# Shaping a minibinder against a Katanobacteria peptidase domain

A loop proline, flanked by a histidine and a tyrosine, marks the site considered here on the Peptidase A2 domain-containing protein from Katanobacteria. The binder, a 64-residue miniprotein, meets this site with three strands and a loop.

Target sequence: MCAVVIDYRLDRFVDKLGREALVYVPIIDLVLHANHKYSPGLACYLDTGAHYNVFPEEVALASFGMSQKSISKGLELPILGVGGCSATAYGFDVEIIHPYFKFMSKIYFLKNQPFPLLGRVGFMDHFDKITLNEKDKKLELVI

Starting binder: MKATAQFLEYVKRDDVNFLPVRIEDEDGIVQSYTFPVSEDPDEWEEVVEEELDERGFHEVTVKR

Computed backbone of the complex, before any changes:
Amino acid sequence: MCAVVIDYRLDRFVDKLGREALVYVPIIDLVLHANHKYSPGLACYLDTGAHYNVFPEEVALASFGMSQKSISKGLELPILGVGGCSATAYGFDVEIIHPYFKFMSKIYFLKNQPFPLLGRVGFMDHFDKITLNEKDKKLELVI
Amino acid sequence: MKATAQFLEYVKRDDVNFLPVRIEDEDGIVQSYTFPVSEDPDEWEEVVEEELDERGFHEVTVKR
Repeated sequence: MCAVVIDYRLDRFVDKLGREALVYVPIIDLVLHANHKYSPGLACYLDTGAHYNVFPEEVALASFGMSQKSISKGLELPILGVGGCSATAYGFDVEIIHPYFKFMSKIYFLKNQPFPLLGRVGFMDHFDKITLNEKDKKLELVI
Repeated sequence: MKATAQFLEYVKRDDVNFLPVRIEDEDGIVQSYTFPVSEDPDEWEEVVEEELDERGFHEVTVKR
């Protein structure tokens, strides 16, 4: 049994008044391996509200030599957006690689998705326990 | 922004070489990154400096 501890990252955003604000967030740097290619290091957000891993389509285009046509051959996942708009994400089997763990998972690529999101099915369900320690600003992953 | 970068223990996983790096900025805020690097340690400092520059750390002091 192994525990991985990852410090939260300080994320900058612009609030509704145009001011910069800082929030500590659980971000995990990962490398993806698919189609005989490796991605660069990707800053991925741990999102307990996401059912699946949903990544920007640009990751597949840039990292795996895919086209929009080849992306559309993936496993379809309808995404219902705010305001009732829908879009389709396309799922592919991908190896998720971190210094202290790796596993095969499904990653859905979505046009106009701004950030790589790590969801409940395909990421969080690979760990026995996940702790968000807000006082210490640390993510703990028990394998 | 200025930062000090501490290289942590290099880890190879499959065909990926990872360098964990702990940074401390001029406000004393500590953050951790994990960068894919080459196998050649002589190249690590340049890669890390470039990666941190892209993230707003434009003057980085490396300590080992």

All structures here are computed rather than measured, and each effect on binding reflects how a prediction judges the interface.

The proline is target P99, and binder V11, R13, F18 and T34 surround it. Nearby, the binder's fourth strand makes backbone hydrogen bonds with target R9 and D29. Each design is made from the template, meaning the best binder so far, and compared with it.

## 1. D15M/F18Y

Binder D15, in a loop, hydrogen-bonds to target Y38, while F18 on the third strand rests against target V31, I97, H98 and P99. Predicted binding is greatly reduced, and the binder cannot be placed reliably. A hydroxyl may suit this largely nonpolar patch poorly, but losing the aspartate's hydrogen bond could also matter.

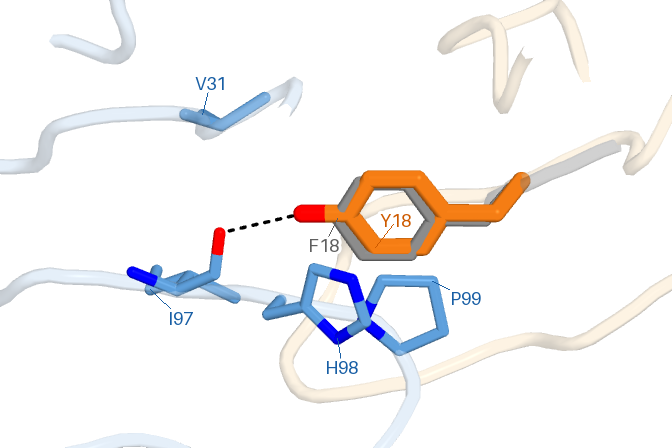
F18Y beside target V31, I97, H98 and P99, with the old side chain gray, the new one orange and target residues blue. Throughout, dashed lines are the polar contacts of just the one model drawn; the text follows the consensus of the predictions, so the two can differ.

## 2. T34R

Binder T34, on the fourth strand, touches target P99 and makes a backbone hydrogen bond with target D29. With arginine, predicted binding is reduced and the pose is uncertain. The long side chain may be hard to accommodate where the chains run so close.

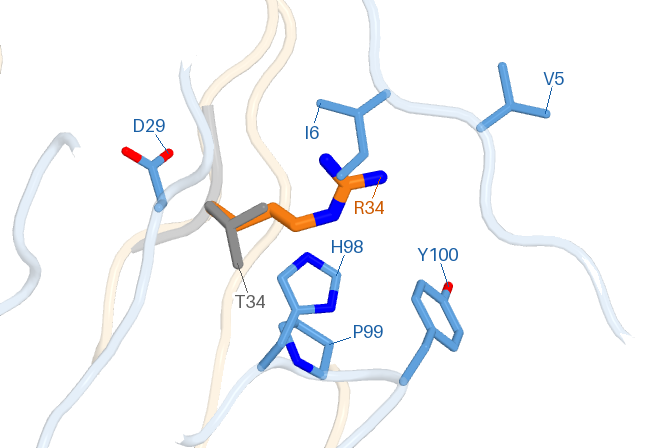
T34R near target D29, H98 and P99.

## 3. M1Q/R13M/F18M/Q31R

Binder M1 grazes target R12, R13 lies against target I97, P99 and F101, F18 covers the nonpolar patch, and Q31 meets target R9 and L10. Predicted binding is sharply reduced, with no dependable pose. Losing the aromatic ring is one plausible cause among several.

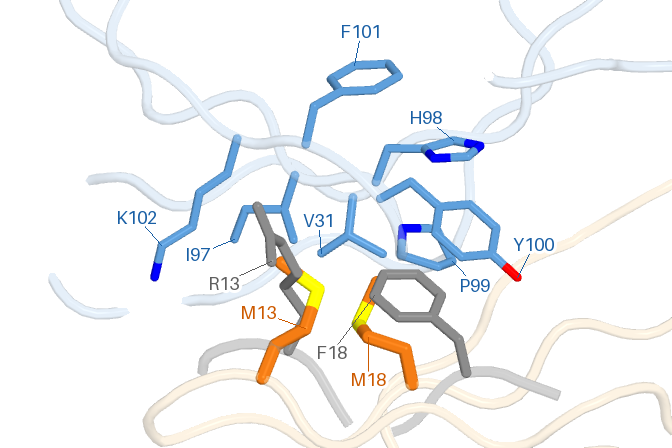
R13M and F18M with target V31, I97, P99 and F101.

## 4. D14E/F18N/I29Y/S32A

Binder D14 forms a salt bridge with target K102, F18 covers the patch, I29 touches target L10, and S32 hydrogen-bonds to target D7. Together the changes greatly reduce predicted binding and leave the placement unresolved. Removing both a nonpolar ring and a hydrogen-bonding hydroxyl may weaken separate parts of the interface.

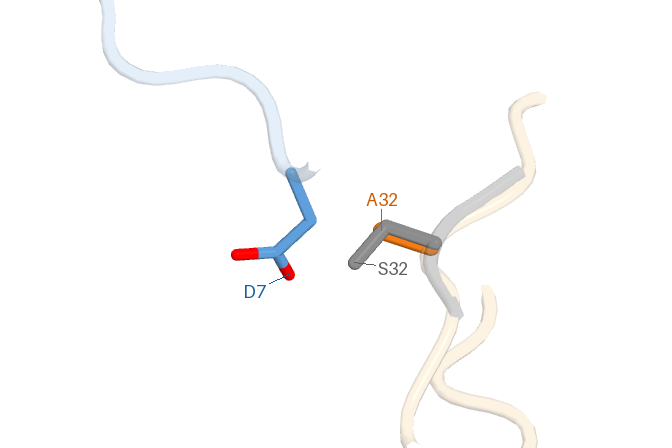
S32A beside target D7, overlaid on the template's pose.

## 5. V11T/R13H/Q31A/Y33F

Binder V11 and R13, on the second strand, contact the target's P99 loop. Binder Q31 hydrogen-bonds to the backbone of target L10, and Y33 leans on target R9. Predicted binding is strongly reduced, and no reliable complex emerges. Alanine cannot make glutamine's side-chain bond, though no single change can be blamed.

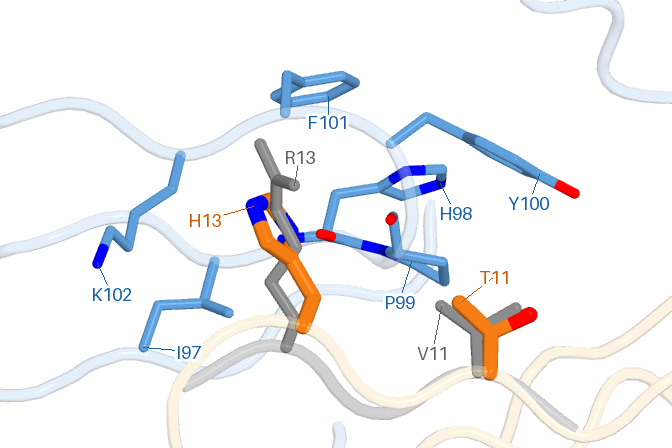
R13H and V11T along target I97 to K102.

## 6. D14K

Binder D14 pairs with target K102 but also sits near the like-charged target E95. Reversing its charge improves predicted binding, and this design becomes the template.

K14 finds no consistent partner. Binder D15 takes over the salt bridge to target K102, along with the proximity to E95, while binder R13 leaves target I97 and nears K102. Removing an acid from position 14 may ease repulsion, but these mixed contacts do not settle the reason.

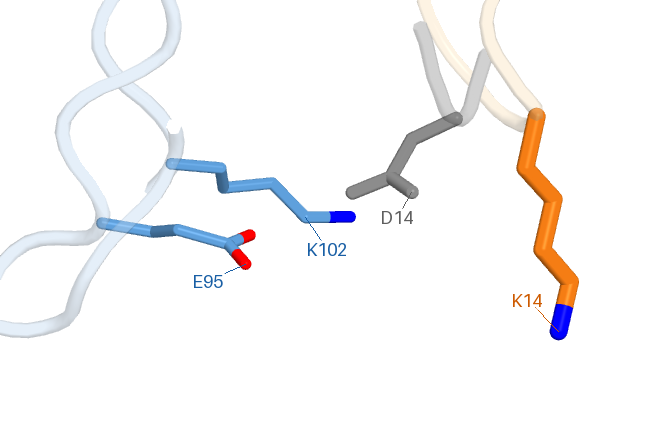
D14K with target E95 and K102.

## 7. R13N/D27N/Y33F/T34N

Binder R13 hydrogen-bonds to the backbone of target P99, close to the positive target K102. Binder D27 has no stable contact, Y33 touches target R9, and T34 meets target D29 and P99. Predicted binding is improved, and all four changes enter the template.

N13 hydrogen-bonds to the backbone of target H98 and F101, and binder K14 gains a salt bridge with target E95 as D15 loses its own. F33 and N34 preserve the earlier contacts, and N27 remains unengaged. A neutral amide matching the loop backbone is an attractive explanation, although this design does not isolate it.

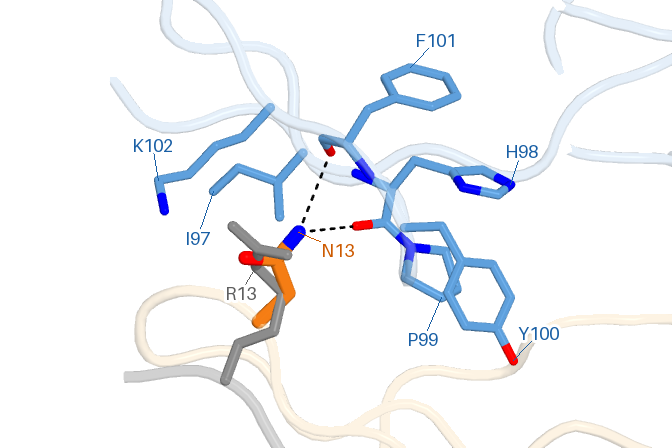
R13N beside target H98, P99, F101 and K102.

## 8. V16W/Q31Y

Binder V16, on the third strand, nestles among target V31, Y38 and I97, while Q31 bonds to the backbone of target L10. Predicted binding is greatly reduced, without a trustworthy pose. Tryptophan may overfill the valine's space, and tyrosine may fail to reproduce the backbone bond.

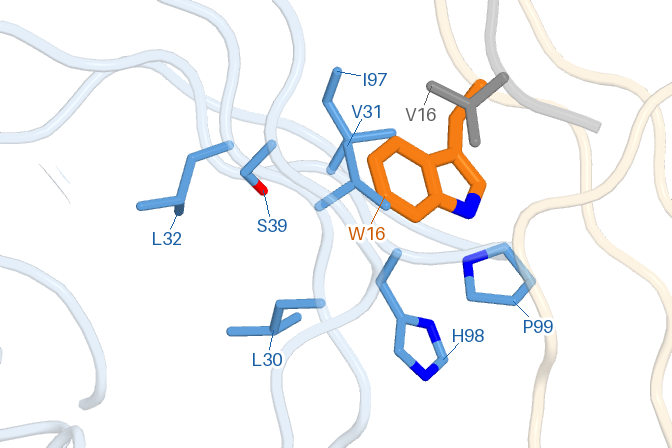
V16W near target V31 and I97, overlaid on the template's pose.

## 9. N13A/K14F/D15L/F18G

Binder N13 bonds to the target backbone, K14 pairs with target E95, D15 bonds to target Y38, and F18 covers the patch. The result is a large reduction in predicted binding, with the binder's position in doubt. Stripping polar partners and the aromatic ring together probably leaves too little to hold this side.

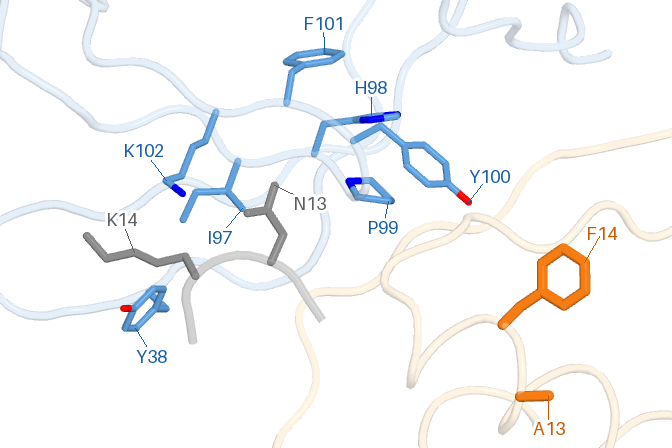
N13A and K14F near target Y38, I97 and K102, overlaid on the template's pose.

## 10. K14E/V16R

Binder K14 contacts target E95, I97 and K102, and V16 sits against target V31, Y38 and I97. Predicted binding is sharply reduced, and the arrangement is uncertain. Glutamate may be repelled by target E95, while arginine would bring bulk and charge to a nonpolar surface.

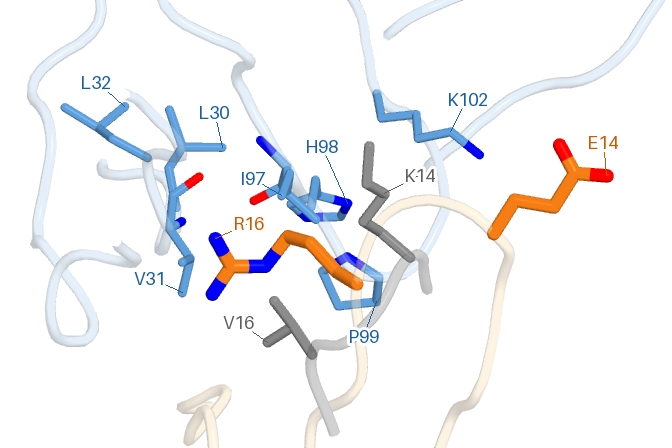
V16R and K14E near target V31, I97 and K102, overlaid on the template's pose.

## 11. N13D

Binder N13 hydrogen-bonds to the backbone of target H98 and F101. With the similarly shaped aspartate, predicted binding is reduced.

D13 trades those bonds for a salt bridge with target K102, and binder K14 loses its pairing with target E95. Asparagine can donate hydrogen bonds to backbone carbonyls, whereas charged aspartate cannot, so the amide probably matters more here than an added charge pair.

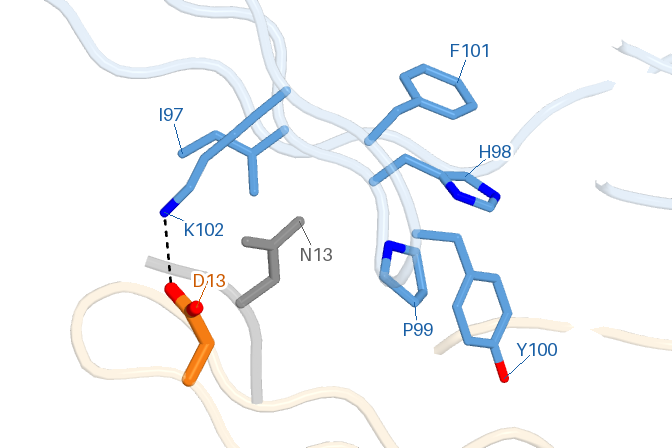
N13D with target H98, F101 and K102.

## 12. I29M

Binder I29, on the fourth strand, rests on target L10. Predicted binding is essentially unchanged, so the template keeps isoleucine. M29 reaches target Y24 as well as L10, but the extra contact apparently adds little.

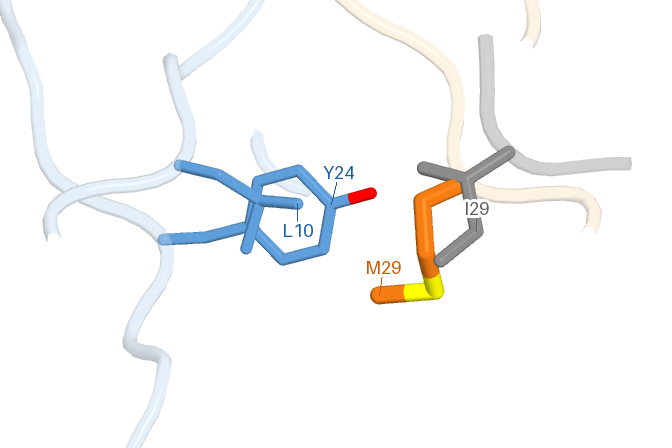
I29M beside target L10 and Y24.

## 13. K14G/R22K

Binder K14 forms a salt bridge with target E95 and touches target I97 and K102, whereas binder R22 has no regular partner. Predicted binding is improved, and both changes join the template.

G14 only brushes target K102, K22 stays unengaged, and binder N13 loses contact with target I97. The contacts do not explain the gain. Glycine may let the loop turn more comfortably, but its effect cannot be separated from that of R22K.

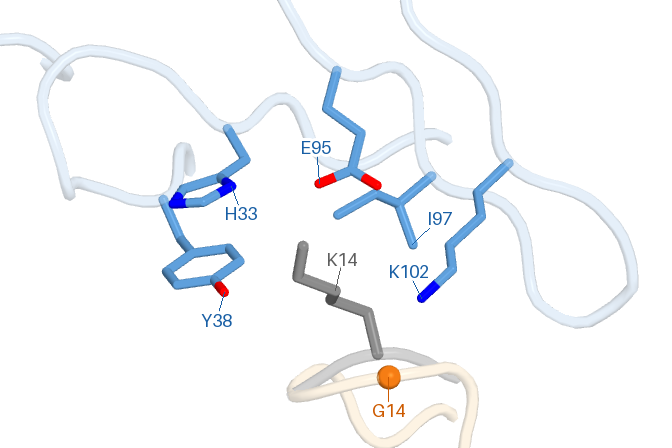
K14G near target E95, I97 and K102.

## 14. F18I/I29T

Binder F18 spans target V31, I97, H98 and P99, and I29 touches target L10. This pair greatly reduces predicted binding and yields no convincing placement. Although hydrophobic, branched isoleucine may be a poor substitute for a flat ring; the threonine could also contribute.

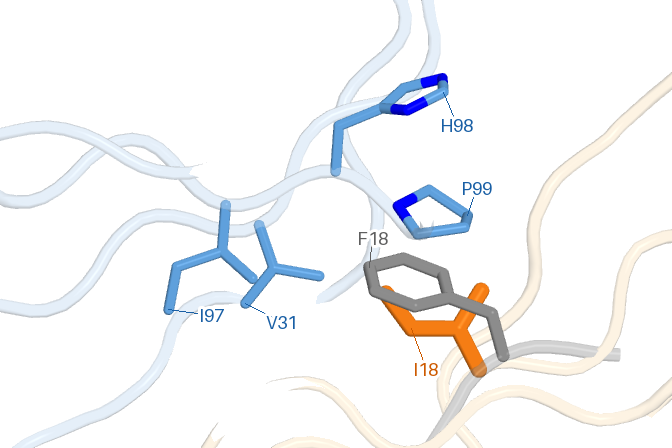
F18I against target V31, I97, H98 and P99.

## 15. I29A

This change shortens binder I29, the neighbor of target L10. Predicted binding is about unchanged, and the template stays. A29 only skims target L10 and Y24, while binder S32 settles against target D7. Since methionine is also tolerated, side-chain size here seems to matter little.

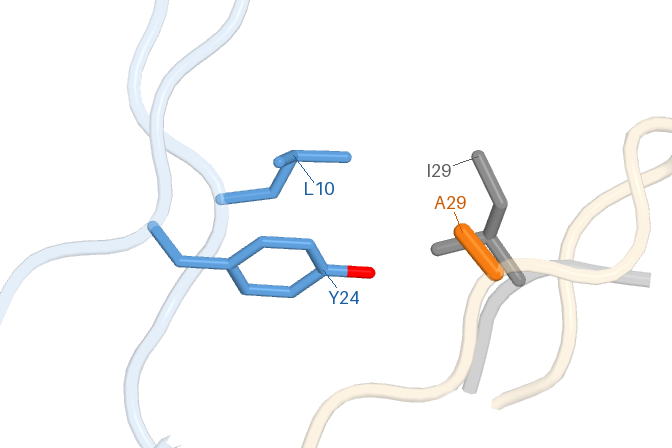
I29A with target L10 and Y24.

## 16. V11R/G14L/V16N/I29F

Binder V11 contacts target P99 and Y100, G14 grazes target K102, V16 meets target V31, Y38 and I97, and I29 touches target L10. Predicted binding is strongly reduced.

R11 adds a bond to the backbone of target P99, L14 rests on target K102, and F29 extends to target L22 and Y24. However, N16 retains only target Y38, to which binder D15 no longer bonds. Losses around the nonpolar patch may outweigh the gains elsewhere.

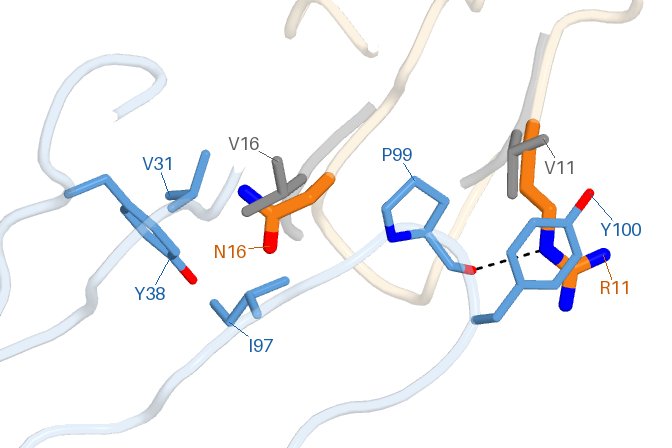
V16N and V11R with target V31, Y38, I97, P99 and Y100.

## 17. V11S/N13L/P20N/N34S

Binder V11, N13 and N34 all touch target P99, with N13 also bonding to the neighboring backbone; binder P20 has no lasting contact. Here predicted binding is greatly reduced.

S11 scarcely reaches the proline, L13 touches target F101 and K102 without the backbone bonds, and S34 keeps the old contacts. Binder N20 and E9 gain hydrogen bonds to target Y100, which probably cannot repay the weaker hold at positions 11 and 13.

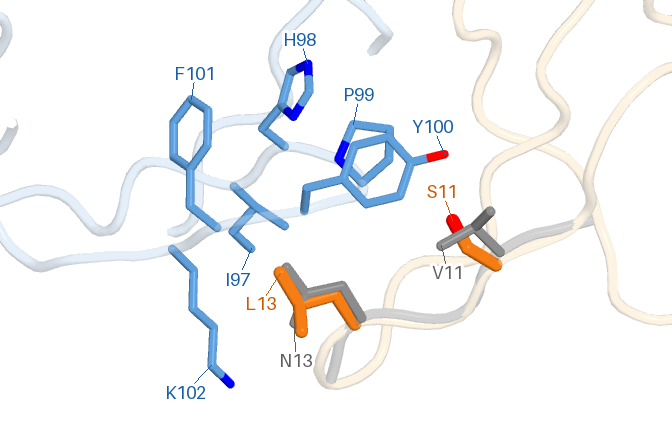
N13L and V11S beside target P99, Y100, F101 and K102.

## 18. V11L/V16I/F18Q/S32N

Binder V11, V16 and F18 cover the target surface from Y100 across to Y38, and binder S32 bonds to target D7 and R9. Predicted binding is sharply reduced, with no well-defined pose. Polar glutamine in place of the ring is a likely contributor, though the other, enlarged side chains may also crowd the interface.

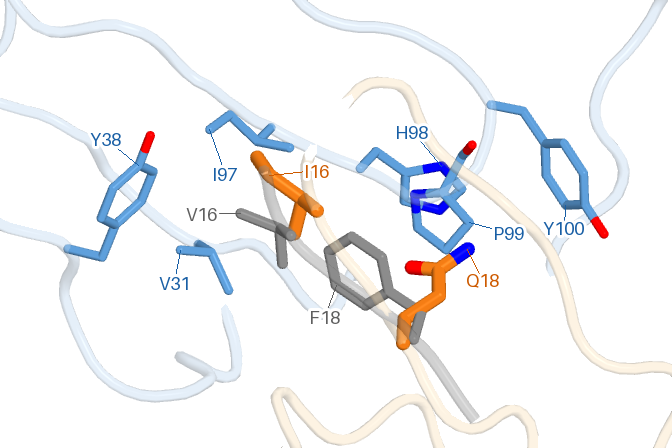
F18Q and V16I near target V31, Y38, I97 and P99, overlaid on the template's pose.

## What the target asks of a binder

Design 13 is the best overall, with a confidently modelled interface and predicted binding greatly improved over the start. It carries R13N/D14G/R22K/D27N/Y33F/T34N.

Final binder: MKATAQFLEYVKNGDVNFLPVKIEDENGIVQSFNFPVSEDPDEWEEVVEEELDERGFHEVTVKR

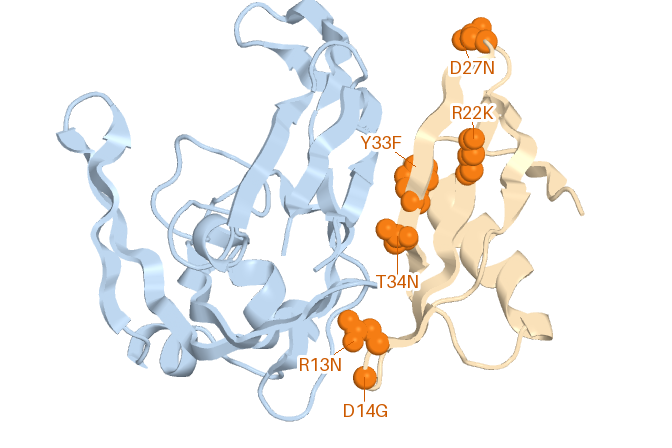
The final complex, with the target pale blue, the binder pale orange and side chains that differ from the start as orange spheres.

The predictions favor a nonpolar center: binder F18 over target V31, I97, H98 and P99, flanked by compact valines at binder positions 11 and 16. Every design altering these residues fares much worse, although none alters one alone.

Around that center, they favor a neutral amide at binder position 13 for the backbone of target H98 and F101, and glycine or lysine over aspartate at position 14. The best design also retains hydrogen bonds from binder D15 to target Y38, and from binder Q31, S32 and N34 to target L10, D7, R9 and D29. Binder position 29 accepts isoleucine, methionine or alanine.

The predictions argue against aspartate at binder position 13, arginine at 34 and, less certainly, polar or oversized replacements in the center. Added contacts at the rim do not appear to compensate for disturbing it.